Designing an antibody Fv against a winged helix-turn-helix transcriptional regulator

The target is a winged helix-turn-helix transcriptional regulator from the Terrabacteria group; the sequence shown may be one domain of it.

Target sequence: MRVSPDFHEAVELIGKRWTGAIVWALSERSHYFAELTHVVPGLSDRLLSRRLRELESEGVVERNVHAGTPPRVSYALTEKGRALRPAIRELRAWAQRWNGTHS

Starting antibody Fv, heavy chain then light chain, each numbered sequentially from its first residue: VH: EVQLVESGGGLVQPGGSLRLSCAASGYTLSGGYIHWVRQAPGKGLEWVARVSPSSGSTSYNQKFKGRFTLSVDNSKNTAYLQMNSLRAEDTAVYYCARRILSWWGQGTLVTVSS VL: DIQMTQSPSSLSASVGDRVTITCRSSQSIIDDAGLNELHWYQQKPGKAPKLLIYTVDLLKSGVPSRFSGSGSGTDFTLTISSLQPEDFATYFCSQDYLLIYTFGQGTKVEIK

Predicted structure:
């Protein structure tokens, strides 16, 4: 029996450090970069920015430019990214049950 | 594998119109932006426009403002570029590409000639 | 518009050589996240461009590790550490600061 390439790639993407947390933070609402730096504590700005670009290249996240002086950029889940929400929710529930801090 | 297929290119006279199509196969378009990028024969690349299938948001290279309109039909998994008032300098291969220009179609040739 | 200037316009090299291509932007392309929005593409004759590297130094999945990128501010470099026969192509840089794309004019790499 073989692990399908599609499933393997999905697990490798979601399994990168902080990726699940970023996707979960964006599932609540879109964020400006500065807001995201406060939502995921312990994640450096440099790693956050690189993860966002990786997620954008995979079509999970997209940037939106808002008119203004100066223009502002927000980050939101795409439809593909929003489709991950049920999986992330189940992973959070699993972690709470089996690896939780309330032991 | 991502596959994007452009169609609708051809020969058109100056002042004419064409509608180009970019159809995705094997998966859903709504995983990021769809762009149009053109390349005149023997020349470099020029970004034309983008649309988000997720939000419907569009943006255009100002050079083409008013002549080109980009849209998405999610039910057909297809993006469209409506090109009006075509000029000889619009002669190019037109590519669609997705996300941060991560995957490209094969291109469709538009020739504007009298 | 942010202009992207590549150097050289063309070069010839042997299999195994280290090749460098430079790209200069007319202004800073650092975005709200502190990243330079600079990408590199490979285009073979009669084919569409292919993304190699995004955001200066992030390698696209499936791209050989002999390709690497570096740079900051307005000056950026694509390096091919050991040129292979399949690397004969034209290479483009691009920027997408505020999601507006412009491209360098291209660098043609010919293998002797």
């Amino acid at each position: 029996m073989r692990v399908s390439p599609d499933f393997h790639e999905a697990v490798e993407l979601i399994g990168k450090r902080w990726t699940g947390a970023i996707v979960w933070a964006l599932s609540e609402r879109s964020h400006y970069f500065a807001e995201l730096t406060h939502v995921v504590p312990g994640l450096s700005d440099r790693l956050l920015s690189r993860r966002l670009r990786e997620l954008e290249s995979e079509g999970v996240v997209e940037r939106n430019v808002h008119a203004g002086t100066p223009p502002r950029v927000s980050y939101a889940l795409t439809e593909k990214g929003r489709a991950l929400r049920p999986a992330i929710r189940e992973l959070r529930a699993w972690a709470q049950r089996w690896n939780g801090t309330h032991s | 594998e991502v596959q994007l297929v452009e169609s609708g290119g051809g020969l058109v006279q100056p002042g004419g119109s064409l509608r180009l199509s970019c159809a995705a196969s094997g998966y859903t378009l709504s995983g990021g932006y769809i762009h149009w990028v053109r390349q005149a024969p023997g020349k470099g690349l020029e970004w034309v426009a983008r649309v988000s299938p997720s939000s419907g948001s569009t943006s255009y290279n100002q050079k083409f403002k008013g002549r080109f309109t980009l849209s998405v039909d999610n039910s057909k998994n297809t993006a469209y570029l409506q090109m009006n008032s075509l000029r000889a300098e619009d002669t190019a291969v037109y590519y669609c590409a997705r996300r941060i220009l991560s995957w490209w179609g094969q291109g469709t040739l538009v020739t504007v000639s009298s | 518009d942010i202009q992207m200037t590549q150097s050289p316009s063309s070069l010839s090299a042997s299999v195994g050589d280290r090749v460098t291509i430079t790209c200069r932007s007319s202004q800073s392309i650092i975005d709200d996240a502190g990243l330079n929005e600079l990408h590199w593409y490979q285009q073979k004759p009669g084919k569409a461009p292919k993304l190699l590297i995004y955001t200066v130094d992030l390698l696209k999945s499936g791209v050989p590790s002999r390709f690497s990128g570096s740079g900051s501010g307005t000056d950026f470099t694509l390096t091919i550490s050991s040129l292979q026969p399949e690397d004969f192509a034209t290479y483009f840089c691009s920027q997408d600061y505020l999601l507006i794309y412009t491209f360098g004019q291209g660098t043609k790499v010919e293998i002797k």

Everything said here about structure and binding comes from computational prediction, not from measurement.

Trial 1

Problem: Heavy-chain Ser54, in CDR-H2, hydrogen-bonds to the backbone of the target's Glu79. What happens when the swap Ser54Phe puts a large aromatic ring in place of this small polar side chain?

Solution: The swap is predicted to be strongly harmful, so the starting design remains the running best. The calculation no longer finds a dependable placement for Phe54 against the target. A likely reason is that the ring is too bulky for a spot that held a serine, and its side chain cannot make a hydrogen bond.

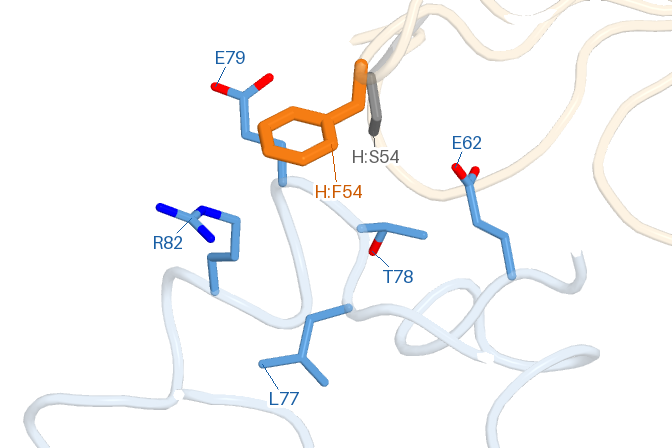
Close-up of heavy-chain Ser54Phe, with the old side chain in gray, the new one in orange and target residues Glu62, Leu77, Thr78, Glu79 and Arg82 in blue. Throughout, dashed lines are the polar contacts of just the one model drawn; the text counts only contacts that most of the models share.

Trial 2

Problem: Three heavy-chain residues change together: Ser52Asn/Ile100Ser/Ser102His. Ser52 in CDR-H2 hydrogen-bonds to target Glu62. In CDR-H3, Ile100 packs against target Glu56 and Ser57, while Ser102 only grazes Ser57. Can a more polar set of side chains do better?

Solution: The trio ranks worse and is dropped. There is no shortage of new contacts: Asn52 hydrogen-bonds to target Asn64, Ser100 to Glu56 and Arg63, and His102 both bonds to and packs on Ser57. However, heavy-chain Ser30 loses its contacts with Glu79, and Tyr33 no longer packs on Glu62. Giving up the greasy bulk of Ile100 may also cost something, though the trial cannot separate the three swaps.

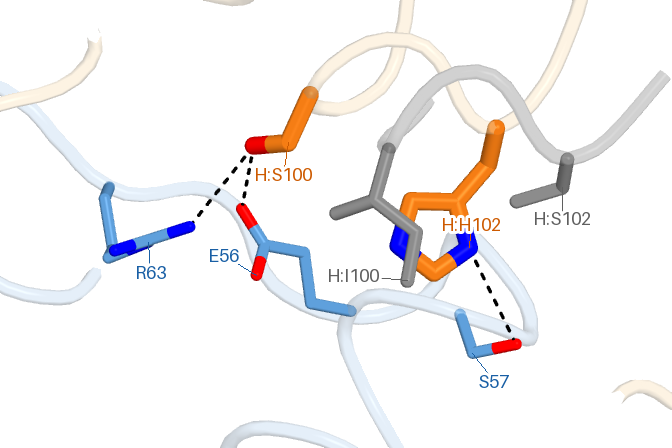
Close-up of heavy-chain Ile100Ser and Ser102His near target residues Glu56, Ser57 and Arg63.

Trial 3

Problem: Heavy-chain Tyr33, in CDR-H1, packs on target Glu62 and hydrogen-bonds to Asn64 and to the backbone of Arg63. Does the design need the whole tyrosine, or will the smaller ring of Tyr33His serve?

Solution: The swap is predicted to be harmless, with no real change in rank, and the running best stays as it was. His33 still packs on Glu62 and bonds to the backbone of Arg63; only the bond to Asn64 goes. That bond probably contributes little.

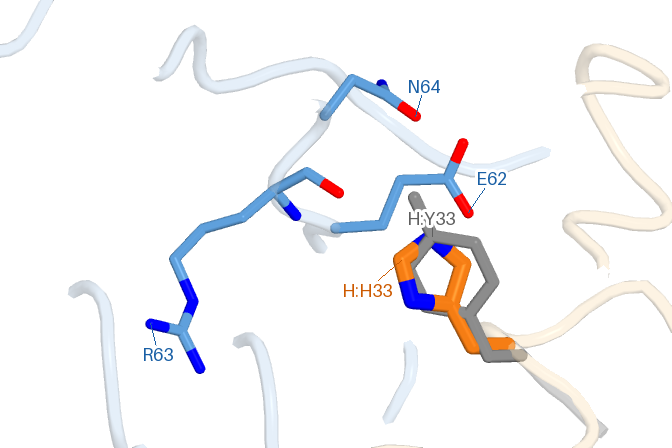
Close-up of heavy-chain Tyr33His with target residues Glu62, Arg63 and Asn64.

Trial 4

Problem: The light chain takes three swaps, Ala33Phe/Tyr54Asn/Leu58Glu. Ala33 in CDR-L1 packs on target Phe33. Tyr54, a framework residue, packs on Arg53, Glu54 and Ser57 and hydrogen-bonds to Ser57. Leu58 in CDR-L2 lightly touches Arg50, Arg53 and Glu54. Would an added aromatic ring and an added negative charge pay off?

Solution: This set is disfavored by the calculation and is not kept. Phe33 does pack on target Phe33 and Asp45, and Glu58 forms a salt bridge with Arg50, as its charge would suggest. Asn54, though, is left with a single hydrogen bond to Arg53, and light-chain Asp31 loses its salt bridge with that same arginine. The smaller Asn54 probably covers less of the target than tyrosine did, but the blame cannot be assigned to one swap.

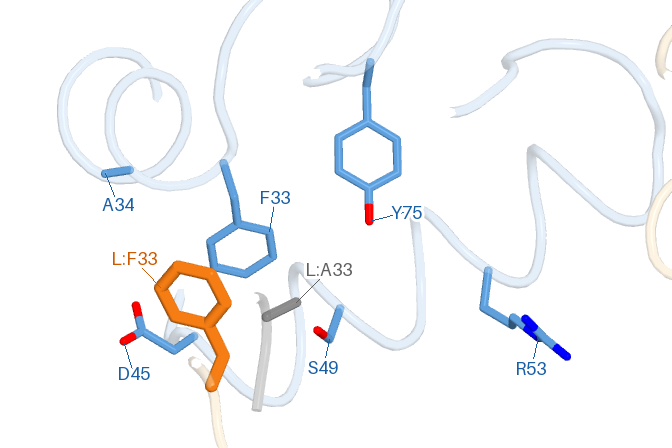
Close-up of light-chain Ala33Phe with target residues Phe33, Ala34, Asp45, Ser49, Arg53 and Tyr75.

Trial 5

Problem: The same light-chain position now goes the other way. Ala33Gly removes the small methyl group that packs on target Phe33. Is that a loss?

Solution: The swap is predicted to boost binding, and light-chain Gly33 joins the running best. Gly33 itself makes only slight contact, but its neighbors rearrange: Asp31 hydrogen-bonds to target Ser49, Asp32 packs on Phe33, and the backbone of Gly34 bonds to Arg46. In exchange, Asp32 leaves Val73 and Tyr75, and Leu35 no longer packs on Arg53. Glycine's small size may let this loop settle closer to the target.

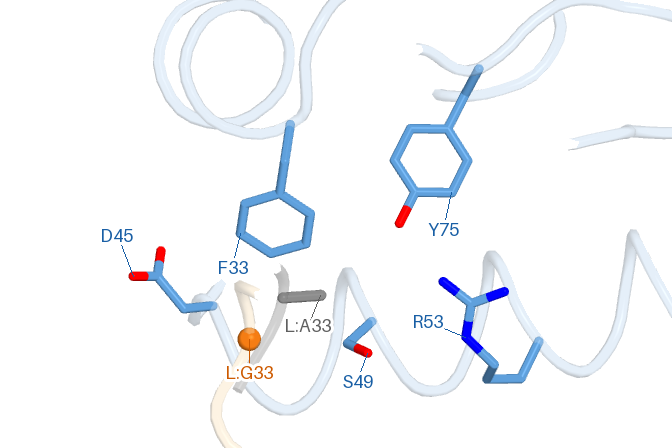
Close-up of light-chain Ala33Gly with target residues Phe33, Asp45, Ser49, Arg53 and Tyr75.

Trial 6

Problem: Light-chain Glu37, in CDR-L1, forms salt bridges with target Arg53 and Arg63. How much do they matter if Glu37Ala removes the charge?

Solution: Very little, by this prediction: the design ranks about level, and the running best keeps Glu37. Ala37 scarcely meets Arg53. Other acidic light-chain residues lie near these arginines, which may be why the lost charge is not missed.

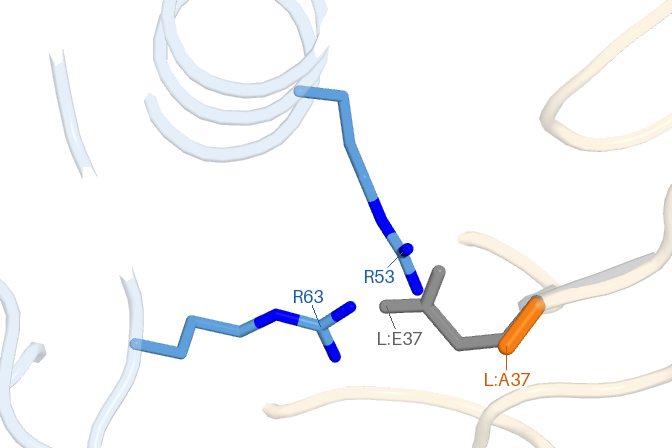
Close-up of light-chain Glu37Ala with target residues Arg53 and Arg63.

Trial 7

Problem: Heavy-chain Ile100 packs on target Glu56 and Ser57. Does Ile100Met, which trades a branched greasy side chain for a longer, more flexible one, improve the fit?

Solution: The swap is favored by the calculation, and heavy-chain Met100 is carried forward alongside light-chain Gly33. Met100 packs on the same two residues. Nearby, the backbone of Gly32 now bonds to Glu62, and Tyr33 shifts to Asn64 and the backbone of Val65, while Ser30 loses Glu79. These trades do not clearly explain the gain; methionine's flexibility may help it fit.

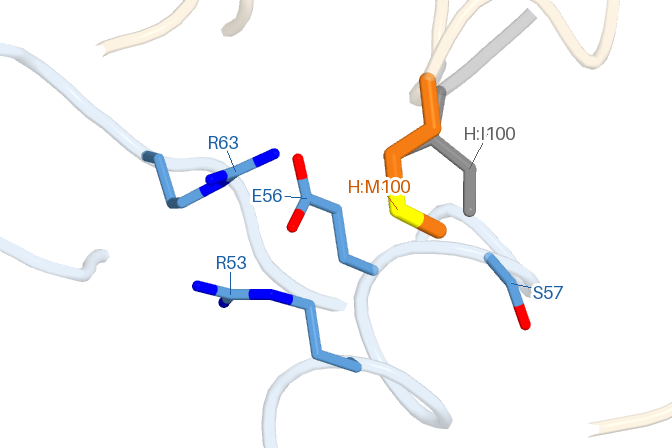
Close-up of heavy-chain Ile100Met with target residues Arg53, Glu56, Ser57 and Arg63.

Trial 8

Problem: Heavy-chain Tyr33Pro is combined with light-chain Leu35Asn/Leu58Ile. In the running best, Tyr33 packs on target Asn64 and bonds to the backbone of Val65, Leu35 packs on Arg46, Ser49 and Arg50, and Leu58 packs on Arg50. Can all three change at once?

Solution: Together they are predicted to be harmless, neither gaining nor losing noticeably, so the running best is unchanged. Pro33 packs on Glu62, and Ile58 stays on Arg50. Asn35 bonds to Ser49 and to the backbone of Arg46, a sensible match of polar groups. Against that, light-chain Tyr54 loses its bond to Ser57 and Ser61 its bond to Glu58.

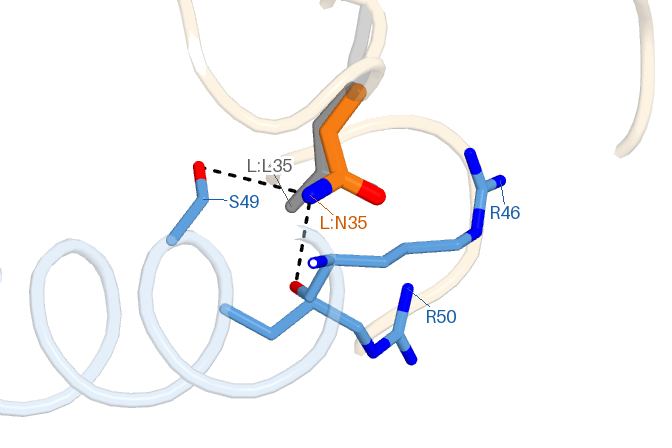
Close-up of light-chain Leu35Asn with target residues Arg46, Ser49 and Arg50.

Trial 9

Problem: This trial joins heavy-chain Tyr33Thr/Arg50Gln with light-chain Ser61Thr. Tyr33 touches target Asn64 and Val65 as before, Arg50 in CDR-H2 just reaches Val65, and Ser61 in CDR-L2 hydrogen-bonds to Glu58. Are smaller or uncharged replacements enough?

Solution: The combination ranks worse and goes no further. Thr33 makes only slight contact with Glu62 and Arg63, Gln50 has no lasting contact, and Thr61 keeps the bond to Glu58. The thinner heavy-chain contact may be to blame, but three swaps moved together.

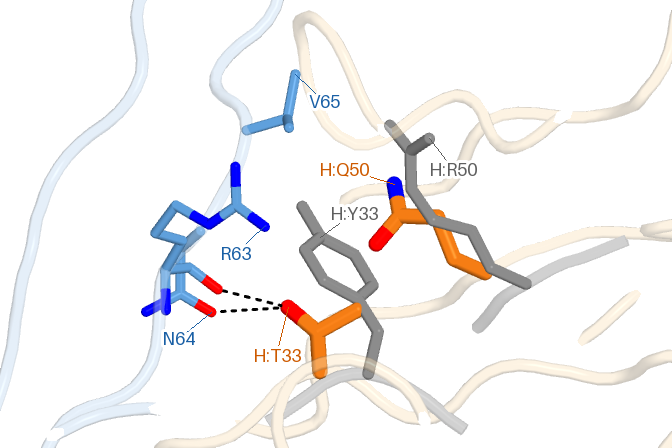
Close-up of heavy-chain Tyr33Thr and Arg50Gln with target residues Arg63, Asn64 and Val65.

Trial 10

Problem: Light-chain Leu99, in CDR-L3, packs on target Arg63 and Val65. Would Leu99Asn gain by offering hydrogen bonds here?

Solution: It is predicted to bind worse, and Leu99 stays. Asn99 does bond to Arg63, at both its side chain and its backbone, and still packs on Val65. The likely cost is the greasy surface that leucine offered to Val65 and to the carbon-rich part of Arg63.

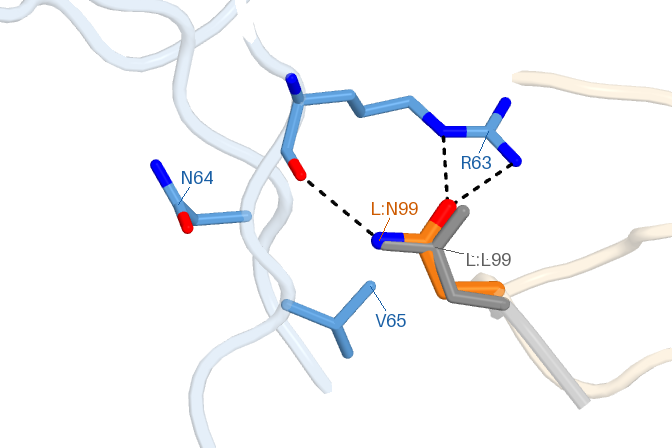
Close-up of light-chain Leu99Asn with target residues Arg63, Asn64 and Val65.

Trial 11

Problem: Light-chain Leu58 packs on target Arg50. Does Leu58Val, a slightly shorter greasy side chain, do the same job?

Solution: The swap is predicted to diminish binding, so leucine is retained. Val58 still packs on Arg50, and heavy-chain Tyr33 and Ser30 merely exchange some contacts for others. The contacts do not account for the drop; valine's smaller size is one possible factor.

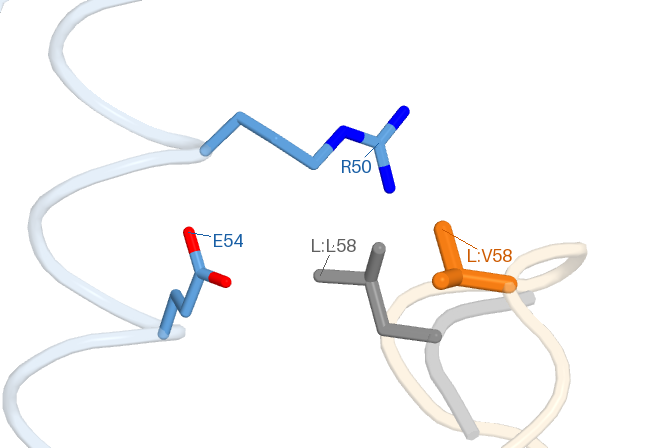
Close-up of light-chain Leu58Val with target residues Arg50 and Glu54.

Trial 12

Problem: Heavy-chain Ser57, in CDR-H2, has no lasting contact with the target. Can Ser57Ile turn an idle position into a useful one?

Solution: The swap ranks worse, and Ser57 is kept. Ile57 only brushes target Asn64, while light-chain Ser61 loses its bond to Glu58. A greasy side chain probably gains little beside a polar asparagine.

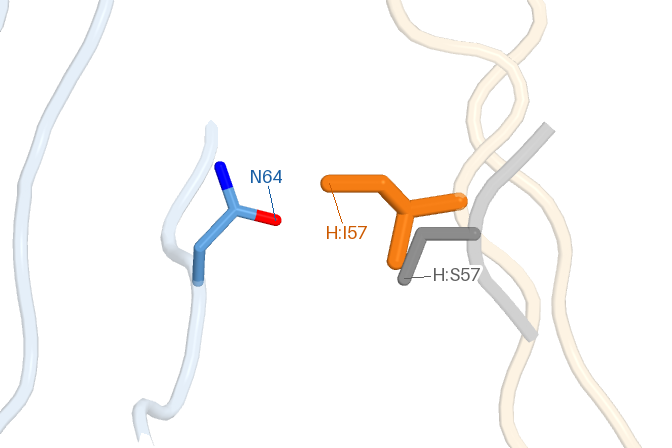
Close-up of heavy-chain Ser57Ile near target residue Asn64, with the old binder laid onto the new pose.

Trial 13

Problem: Heavy-chain Gly31Asn is joined with light-chain Tyr54Lys/Leu99Trp. Gly31 slightly touches target Glu62, Tyr54 packs on Arg53, Glu54 and Ser57 and bonds to Ser57, and Leu99 packs on Arg63 and Val65. Can the interface absorb a new charge and a much larger ring?

Solution: The result is strongly harmful by prediction, and none of it is kept. No reliable placement emerges for any of the three new side chains. Lys54 would put a positive charge in an area rich in arginine, which may contribute, but the trial does not isolate it.

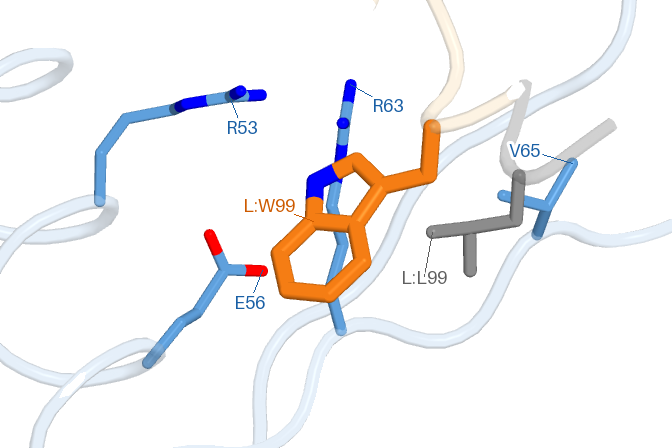
Close-up of light-chain Leu99Trp with target residues Arg53, Glu56, Arg63 and Val65.

Trial 14

Problem: Heavy-chain Tyr33Pro and light-chain Leu35Asn return from trial 8, this time with light-chain Glu37Asp and with Leu58 left alone. Tyr33 touches target Asn64 and Val65, Leu35 packs on Arg46, Ser49 and Arg50, and Glu37 holds its salt bridges with Arg53 and Arg63. Does the new grouping behave differently?

Solution: It ranks better, and all three swaps enter the running best. Pro33 packs on Glu62, which also receives hydrogen bonds from heavy-chain Ser52 and Ser54. Asn35 bonds to Ser49 and to the backbone of Arg46 and packs on Arg50. Asp37 is too short to do more than skim the two arginines, so its own contacts do not explain the gain. Credit belongs to the group, since trial 8 also differed at position 58.

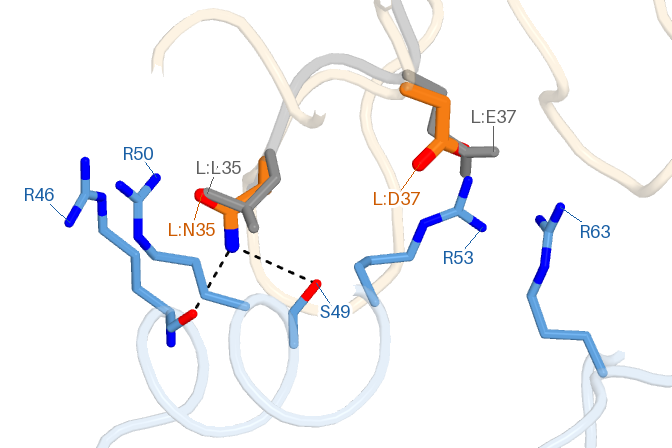
Close-up of light-chain Leu35Asn and Glu37Asp with target residues Arg46, Ser49, Arg50, Arg53 and Arg63.

Trial 15

Problem: Heavy-chain Gly32Asn is combined with light-chain Gly33Trp/His39Ser. Gly32 barely meets target Thr78, Gly33 lies lightly against Phe33, Asp45, Arg46 and Ser49, and His39 in CDR-L1 hydrogen-bonds to Arg53. Does a big ring near target Phe33 work now?

Solution: The calculation disfavors this set heavily, and the running best stands. Trp33 does pack on Phe33 and Asp45, but light-chain Asp31 loses Ser49, Asp32 loses Phe33, and Ser39 touches nothing lasting. Tryptophan's bulk probably displaces its neighbors, though the other two swaps may share the harm.

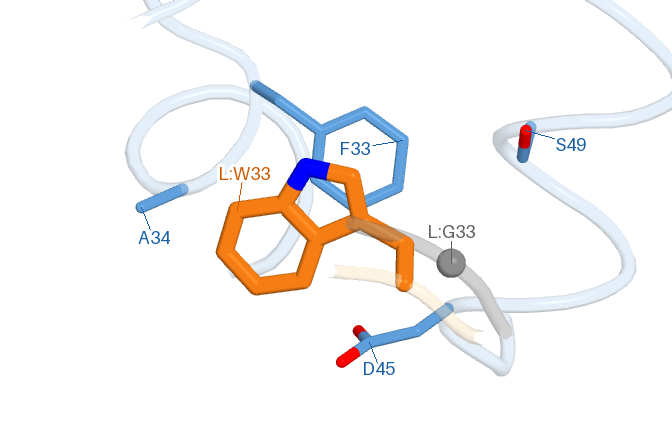
Close-up of light-chain Gly33Trp with target residues Phe33, Ala34, Asp45 and Ser49.

Trial 16

Problem: Light-chain Tyr54 packs on target Arg53 and Glu54 in the running best. What does Tyr54Asn do by itself?

Solution: It is predicted to bind worse, and tyrosine stays. Asn54 bonds to the backbone of Arg53, and Thr55 and Leu58 pick up some packing, but light-chain Lys60 loses a bond to Ser57. The small polar side chain likely cannot replace the broad surface of the tyrosine ring.

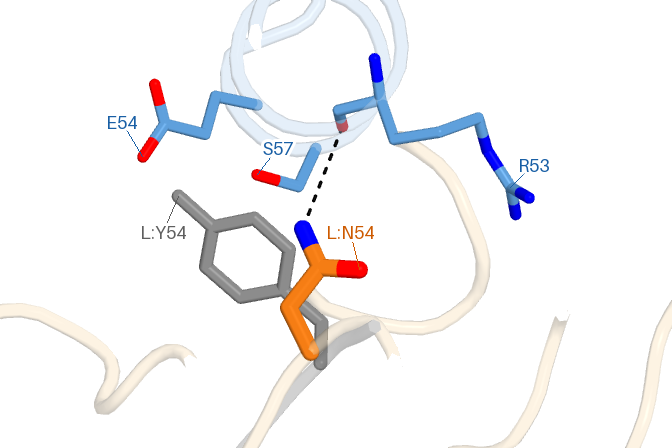
Close-up of light-chain Tyr54Asn with target residues Arg53, Glu54 and Ser57.

The overall best is therefore the design from trial 14: the start plus heavy-chain Tyr33Pro/Ile100Met and light-chain Ala33Gly/Leu35Asn/Glu37Asp. It is predicted to bind far better than the starting design.

Final design, heavy chain then light chain: VH: EVQLVESGGGLVQPGGSLRLSCAASGYTLSGGPIHWVRQAPGKGLEWVARVSPSSGSTSYNQKFKGRFTLSVDNSKNTAYLQMNSLRAEDTAVYYCARRMLSWWGQGTLVTVSS VL: DIQMTQSPSSLSASVGDRVTITCRSSQSIIDDGGNNDLHWYQQKPGKAPKLLIYTVDLLKSGVPSRFSGSGSGTDFTLTISSLQPEDFATYFCSQDYLLIYTFGQGTKVEIK

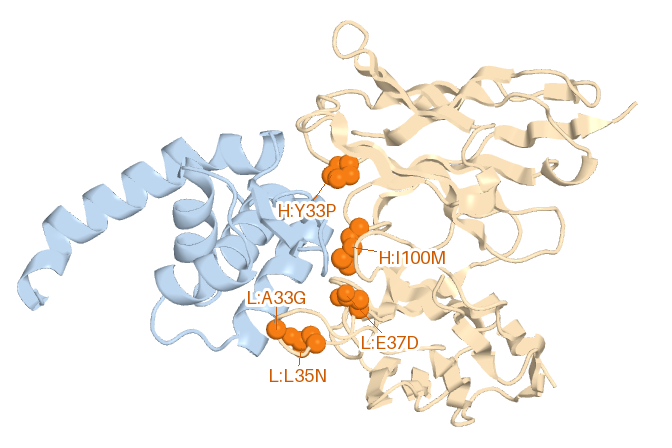
The whole final complex, with the target in pale blue, the binder in pale orange and the side chains that differ from the start as orange spheres.

What does this target want from a binder? On the heavy chain, the predictions favor a small polar residue at 54, where phenylalanine is badly disfavored, and serine rather than isoleucine at 57. Position 100 wants a greasy side chain against target Glu56 and Ser57, with methionine ahead of isoleucine. Position 33 is forgiving: histidine is harmless, and proline appears in both a neutral and a helpful group.

On the light chain, position 33 favors glycine; phenylalanine and tryptophan appear only in groups that rank worse. Tyrosine at 54 and leucine at 99 both beat asparagine in single swaps, so extra hydrogen bonds do not make up for lost packing there. Leucine at 58 beats valine, while isoleucine is tolerated within a group. Asparagine at 35 suits target Ser49 and Arg46, but its benefit is not isolated. Position 37 does not seem to need its salt bridges.

The target's Arg50, Arg53 and Arg63 attract acidic partners, and light-chain Asp57 and Asp96 fill that role in the final model, although neither was varied. The predictions advise against bulk at heavy-chain 54, and give reason for caution about large rings at light-chain 33 and 99 and a positive charge at light-chain 54.